# Refining a nanobody against an EthD domain-containing protein

The surface that this nanobody covers on its target, an EthD domain-containing protein, is largely helical. Nonpolar patches lie among charged and polar side chains, with a loop alongside. The binder meets it with framework residues and all three complementarity-determining regions (CDRs).

Target sequence: MQKLVFVLQLRDDMGREEALRYWREAHGPIACKLPGLKKYVQDHATAALEGDLQFGGVAELWFDSREALESALASPEWRATLADVPNFAVLERSWGALVDEVAVV

Starting nanobody: QVQLVESGGGLVQAGGSLRLSCTASGRTSDIFDMAWFRQAPGKEREFLATVNYDDDTTYYMDSVKGRFTISRDKGKNTVYLQMDSLKPEDTAVYYCTANLIEEPGKSYWGQGTQVTVSS

Predicted complex (target, then binder):
Amino acid sequence: MQKLVFVLQLRDDMGREEALRYWREAHGPIACKLPGLKKYVQDHATAALEGDLQFGGVAELWFDSREALESALASPEWRATLADVPNFAVLERSWGALVDEVAVV
Amino acid sequence: QVQLVESGGGLVQAGGSLRLSCTASGRTSDIFDMAWFRQAPGKEREFLATVNYDDDTTYYMDSVKGRFTISRDKGKNTVYLQMDSLKPEDTAVYYCTANLIEEPGKSYWGQGTQVTVSS
Repeated sequence: MQKLVFVLQLRDDMGREEALRYWREAHGPIACKLPGLKKYVQDHATAALEGDLQFGGVAELWFDSREALESALASPEWRATLADVPNFAVLERSWGALVDEVAVV
Repeated sequence: QVQLVESGGGLVQAGGSLRLSCTASGRTSDIFDMAWFRQAPGKEREFLATVNYDDDTTYYMDSVKGRFTISRDKGKNTVYLQMDSLKPEDTAVYYCTANLIEEPGKSYWGQGTQVTVSS
């Protein structure tokens, strides 16, 4: 399995509950159309361990192979996923990475 | 580049209706979706509704679901917001937005149209 992680910064001018609901209910179905997507999880941040919350949450996306992931990132469905982001988040202050998922336990 | 022009705002009594229009011009073939936001004085900007240009799927925030309807005229690059059962709390500047496939992360905004609902 290959994994993409995306840390989202929510819009400052939108209520946090509204933005997270949009992410779950409207954005989620768009992202689910990605070719080769095997699993999709949204981690909605609920509380900071210290201070104020610094981000809205984390998207986690799994693919069978690096080739499948790279094909998804080249797809029109990926471009649509990114195009929808401004309705609830700030893409330029968000970031993503391809990761190796290492199970320690 | 896309330009958005809203129209149809005005003064209406509570319980009344208005239809807002937003016409897009420029690189309209690149539009992924169009949406409506509003902002009342001293309040945060509020997302209301969106329509996806690919399959005409719509999404509404709970605050307006059942009262507001988003629709579009594909031939005119125009999106509508039908607002029914208006309340004084709906008083705001209403903005149309567009997101483009080839410019991810960038939203285009109209200048806004004022809606005032009197009690």

None of these binders has been made or assayed; structures and outcomes alike are computed. Numbering runs sequentially along each chain rather than following an antibody scheme. Every swap is in the binder, and each mutant is built on and compared with the running best, initially the starting nanobody.

## 1. T50F and S107L

Thr50 in CDR2 rests against target Tyr22, while Ser107 in CDR3 grazes target Pro86. With T50F and S107L in place, the target is predicted to be engaged far worse than by the running best. No reliable binding pose emerges. Either larger, nonpolar side chain could be responsible.

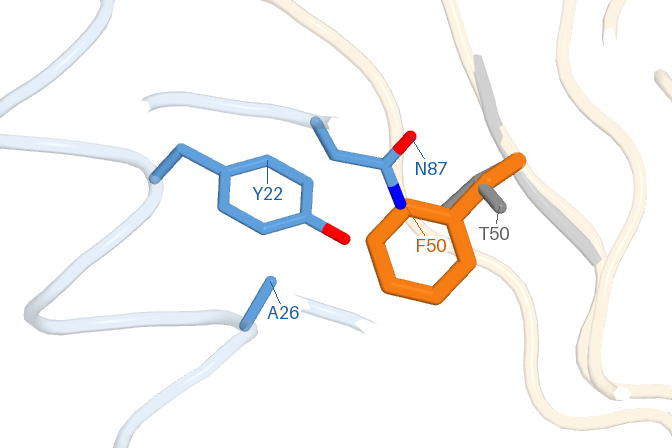
T50F is overlaid on the earlier pose, with the old side chain gray, the new one orange, and target Tyr22, Ala26 and Asn87 blue. Only one of the repeated predictions is pictured each time, with dashes for its possible hydrogen bonds; the discussion ignores those that don't recur across predictions.

## 2. I101G

Ile101 in CDR3 lies against target Arg79 and Ala80. The computed verdict on I101G is strongly detrimental, and the binder can no longer be placed with confidence. Glycine removes the side chain and adds backbone freedom, so both helix contact and loop shape probably suffer.

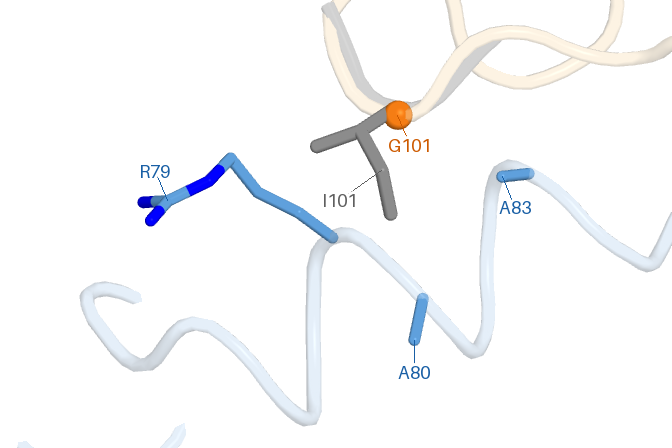
I101G is overlaid on the earlier pose beside target Arg79, Ala80 and Ala83.

## 3. F32N and S107P

Phe32 in CDR1 nestles among target Ile30, Ala80, Ala83 and Asp84; binder Ser107 skims target Pro86. In the F32N/S107P mutant, predicted recognition is poorer than in the running best, with no dependable pose. Asparagine may cover this mostly nonpolar patch badly, or proline may distort CDR3.

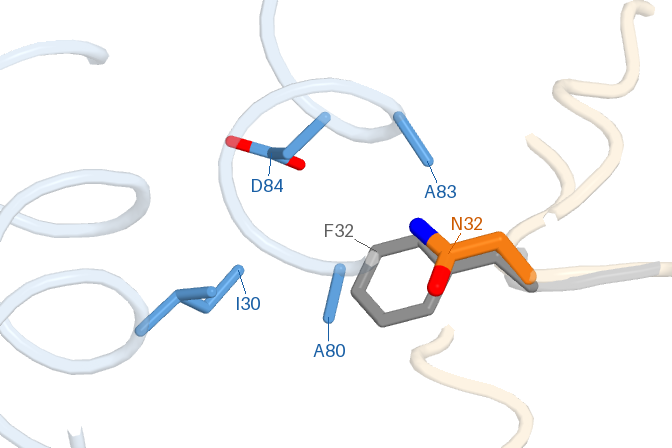
F32N is overlaid on the earlier pose among target Ile30, Ala80, Ala83 and Asp84.

## 4. F32L and D33K

Binder Phe32 covers that same patch, while its neighbor Asp33 hydrogen-bonds to target Asn87 and sits near the like charge of target Asp84. With F32L and D33K in place, modelled engagement is far worse and the pose is uncertain. Lysine offers a complementary charge, but its length, or the loss of the aromatic ring, may outweigh that.

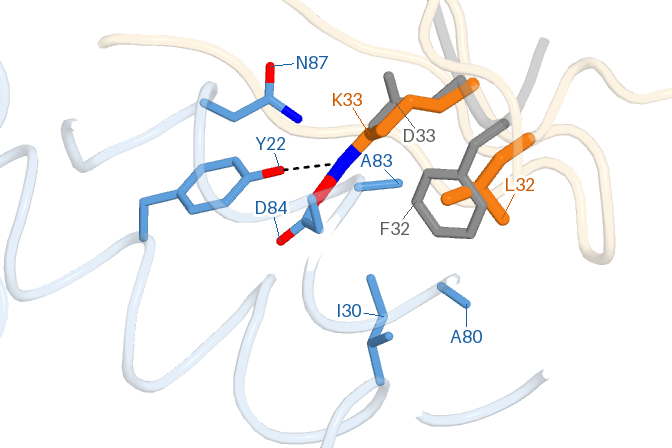
F32L and D33K appear with target Tyr22, Ile30, Ala80, Ala83, Asp84 and Asn87.

## 5. N52I and L100F

Asn52 in CDR2 only brushes target Ile30, as Leu100 in CDR3 does target Ala83. The computed verdict on N52I with L100F is beneficial, and both swaps enter the running best.

The new side chains remain in marginal contact. Elsewhere, binder Trp109 meets target Arg11, and binder Asp62 loses its salt bridge to target Arg21. These contacts do not clearly explain the gain.

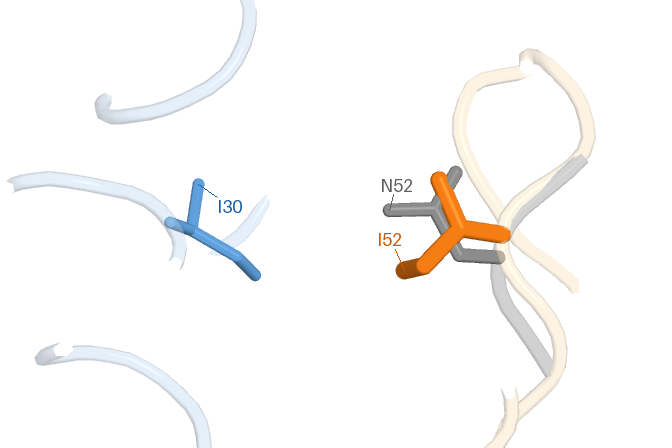
N52I appears beside target Ile30.

## 6. G105Y

Gly105 in CDR3 lies just within reach of target Leu82, Pro86 and Leu91. In the G105Y mutant, predicted recognition is far poorer than in the running best, and no convincing pose is found. The ring may lack room, or the loop may need a backbone conformation that favors glycine.

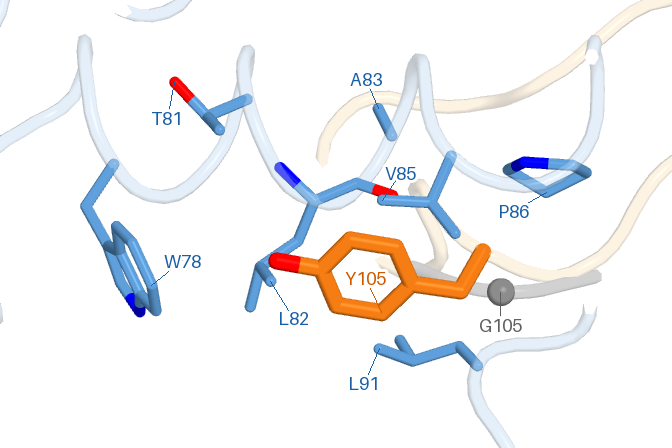
G105Y is overlaid on the earlier pose near target residues including Leu82, Pro86 and Leu91.

## 7. S107Q

Binder Ser107 makes only glancing contact with target Pro86. With S107Q in place, the target is predicted to be engaged better, and the swap is carried forward.

Gln107 rests on target Pro86 and hydrogen-bonds to target Arg11 and Asn87, while binder Trp109 loses its contact with that arginine. The longer side chain probably delivers its amide, both a donor and an acceptor, to partners that serine cannot reach.

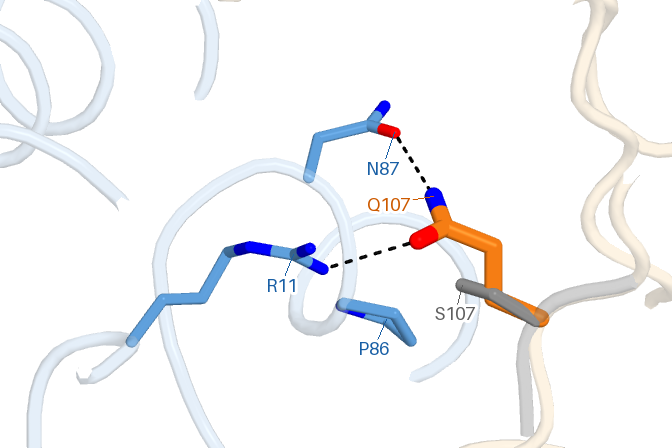
S107Q appears with target Arg11, Pro86 and Asn87.

## 8. Y59F and E102R

Tyr59 in CDR2 lies across target Tyr22, Glu25 and Ala26, hydrogen-bonding to the glutamate. Glu102 in CDR3, initially salt-bridged to target Arg79, now only grazes it. The computed verdict on Y59F with E102R is inconsequential, and neither is kept.

Phe59 preserves the ring contacts without the hydrogen bond, Arg102 finds no steady partner, and binder Ile52 settles against target Ile30. The ring at position 59 seems to matter more than its hydroxyl, although the swaps could offset each other.

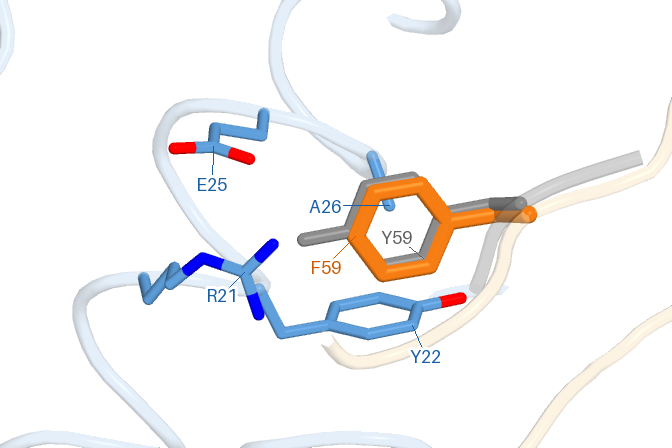
Y59F appears with target Arg21, Tyr22, Glu25 and Ala26.

## 9. Q107W

Binder Gln107 bonds to target Arg11 and Asn87 and leans on Pro86. In the Q107W mutant, predicted recognition is far poorer than in the running best.

Tryptophan keeps only the proline contact. Other contacts shift: binder Phe37 gains target Arg11, for example, while binder Phe32 loses target Ile30. The lost hydrogen bonds and the bulk of the indole probably both contribute.

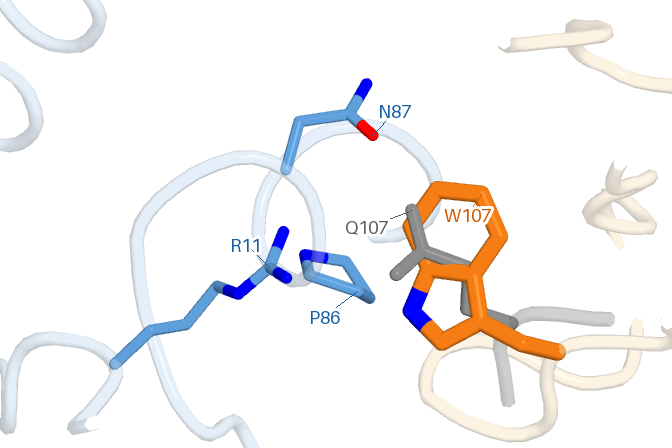
Q107W appears with target Arg11, Pro86 and Asn87.

## 10. G105R

Binder Gly105 skims target Leu82, Pro86, Leu91 and Glu92. The computed verdict on G105R is strongly detrimental. No trustworthy pose results, despite the nearby glutamate. Since arginine and tyrosine fare alike, space or backbone shape is a likelier constraint than charge.

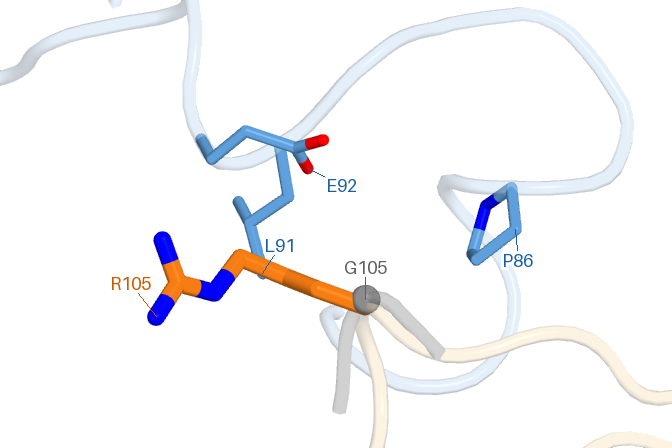
G105R is overlaid on the earlier pose near target Pro86, Leu91 and Glu92.

## 11. D33N

Binder Asp33 hydrogen-bonds to target Asn87 but lies close to the negatively charged target Asp84. With D33N in place, modelled engagement improves, and the swap joins the running best.

Asn33 bonds to target Asp84 instead, and binder Ile52 closes against target Ile30, while binder Glu44 loses a bond to the backbone of target Gly15. An amide of nearly the same size plausibly turns repulsion into attraction without crowding its neighbors.

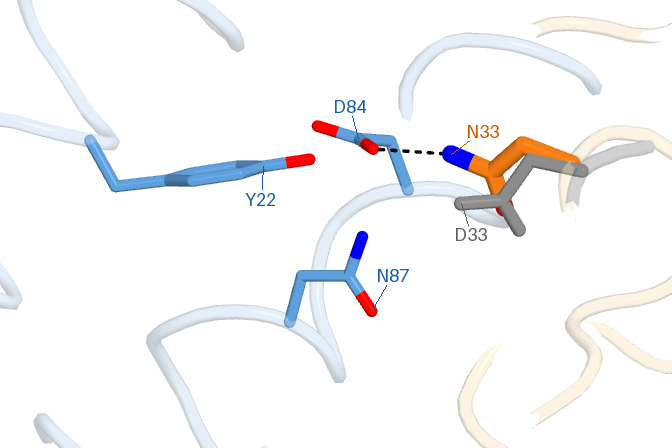
D33N appears with target Tyr22, Asp84 and Asn87.

## 12. A35S and N99P

Ala35 in CDR1 scarcely reaches target Asn87, while Asn99 in CDR3 hydrogen-bonds to it and contacts target Ala83. In the A35S/N99P mutant, predicted recognition is far poorer.

Ser35 gains a bond to target Asn87, but Pro99 keeps only the alanine contact. Binder Phe32 loses target Ile30 and Asp84, and binder Ile101 loses target Arg79. Proline may reshape CDR3, though its effect cannot be separated from serine's.

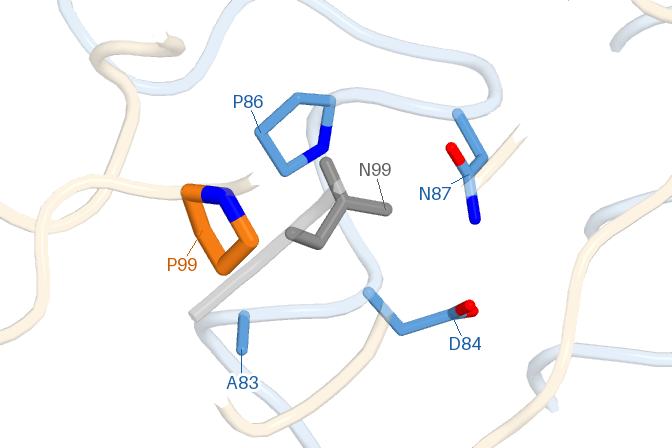
N99P appears with target Ala83, Asp84, Pro86 and Asn87.

## 13. T50H and F100M

Binder Thr50 now only brushes target Tyr22 and Asn87, and binder Phe100 grazes target Ala83. With T50H and F100M in place, the target is predicted to be engaged better, and both swaps are kept.

His50 lies against target Tyr22 and hydrogen-bonds to it, Met100 stays peripheral, and binder Phe37 gains contact with target Arg11. A polar ring suits a tyrosine partner and could explain the gain, but methionine may also contribute.

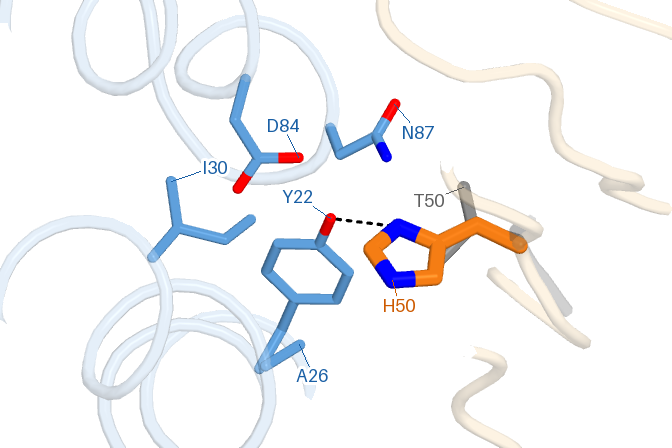
T50H appears with target Tyr22, Ala26, Ile30, Asp84 and Asn87.

## 14. N99F

Binder Asn99 fits against target Ala83 and Pro86 and bonds to Asn87. The computed verdict on N99F is strongly detrimental, leaving no reliable pose. A phenyl ring cannot replace the hydrogen bond and is probably too large for the site.

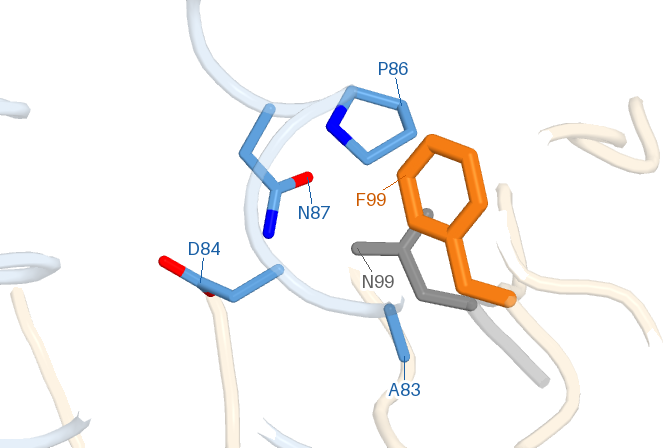
N99F appears with target Ala83, Asp84, Pro86 and Asn87.

## 15. N33Y and E102D

Binder Asn33 bonds to target Asp84, and binder Glu102 lightly touches target Arg79. In the N33Y/E102D mutant, predicted recognition is far poorer than in the running best.

Tyr33 contacts and hydrogen-bonds to target Asp84 and Asn87, while Asp102 has no lasting partner. However, binder Phe32 loses target Asp84, and binder Asn99 trades its bond to target Asn87 for one to the backbone of target Ala83. Tyrosine may win its contacts at its neighbors' expense, though it is not tested alone.

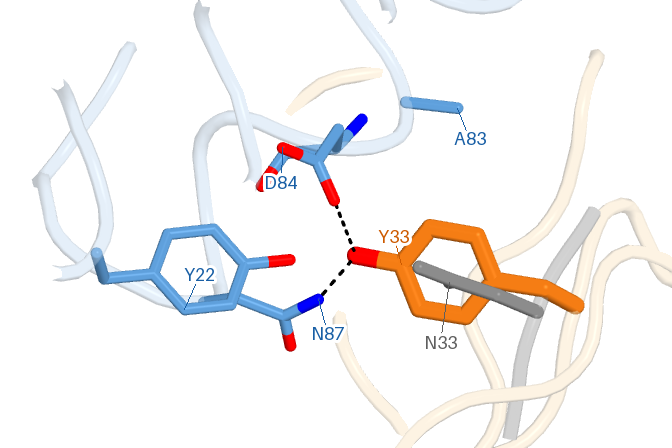
N33Y appears with target Tyr22, Ala83, Asp84 and Asn87.

## 16. E102Y

Binder Glu102 makes only slight contact with target Arg79. With E102Y in place, the target is predicted to be engaged about as well as by the running best, which stays unchanged. Tyr102 lies against the arginine, suggesting that extra contact here adds little.

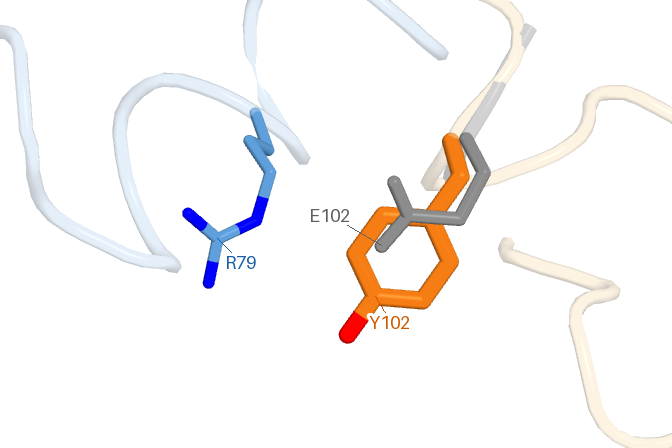
E102Y appears beside target Arg79.

## 17. H50T and Q107E

Binder His50 contacts and bonds to target Tyr22, while binder Gln107 bonds to target Arg11 and Asn87 beside Pro86. The computed verdict on H50T with Q107E is strongly detrimental.

Thr50 still touches the tyrosine but makes no hydrogen bond. Glu107 keeps the proline contact and forms a salt bridge with target Arg11, but loses target Asn87. Binder Phe37, Asn99 and Ile101 also shed contacts. The new charge pair apparently cannot repay the combined losses.

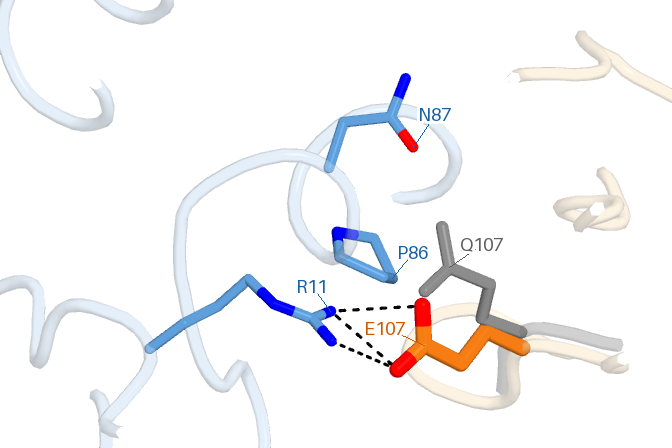
Q107E appears with target Arg11, Pro86 and Asn87.

## 18. N99Q and G105L

Binder Asn99 contacts target Ala83 and Pro86 and bonds to Asn87; binder Gly105 skims target Leu82, Pro86 and Leu91. In the N99Q/G105L mutant, predicted recognition is far poorer, and the pose is unresolved. Losing glycine may suffice, as in mutants 6 and 10, but the longer amide could also fit badly.

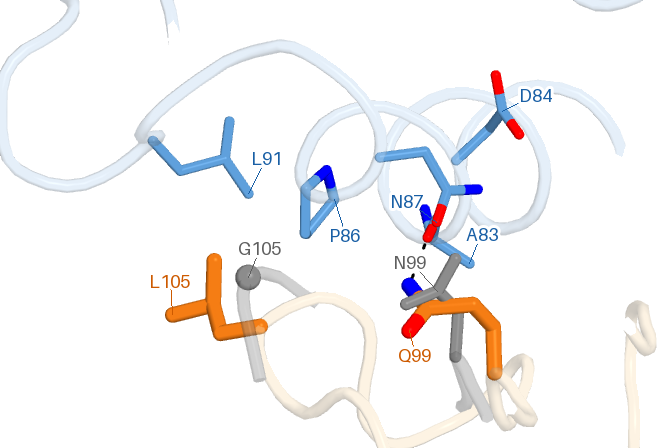
N99Q and G105L appear with target Ala83, Asp84, Pro86, Asn87 and Leu91.

## The final design

Mutant 13 is the best overall, with predicted binding far better than that of the starting nanobody. It carries D33N, T50H, N52I, L100M (by way of phenylalanine) and S107Q.

Final sequence: QVQLVESGGGLVQAGGSLRLSCTASGRTSDIFNMAWFRQAPGKEREFLAHVIYDDDTTYYMDSVKGRFTISRDKGKNTVYLQMDSLKPEDTAVYYCTANMIEEPGKQYWGQGTQVTVSS

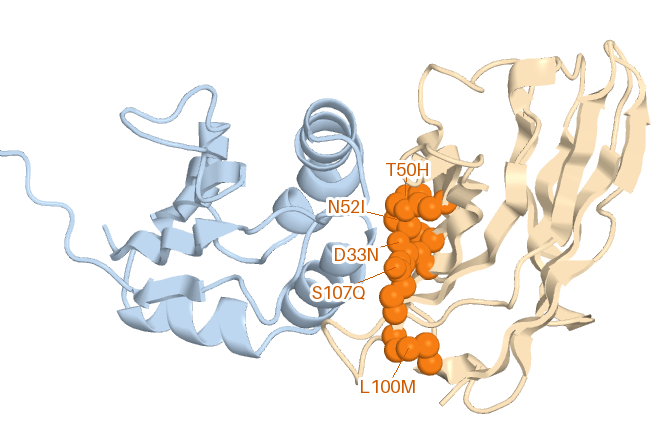
The final complex shows the target in pale blue and the binder in pale orange, with side chains that differ from the start as orange spheres.

## What this target wants from a binder

The predictions favor nonpolar cover over the helices: binder Phe32 on the patch around target Ile30 and Ala80, Ile101 against target Arg79 and Ala80, and a ring at position 59 near target Tyr22. The modelled interface also includes unvaried framework contacts and salt bridges from binder Asp55 and Asp62 to target Lys33 and Arg21, respectively.

At the polar sites, they favor neutral hydrogen-bonding side chains of fitting size: binder Asn33 for target Asp84, Asn99 for target Asn87, and Gln107 for target Arg11 and Asn87. Binder His50 against target Tyr22 also looks favorable, though its support, like that for Ile52 and Met100, comes from paired swaps.

Binder position 102 appears tolerant. Elsewhere in the binder, the predictions argue against replacing Gly105, stripping the side chain from Ile101, leaving an acid at position 33, or putting bulky aromatic rings at positions 99 and 107.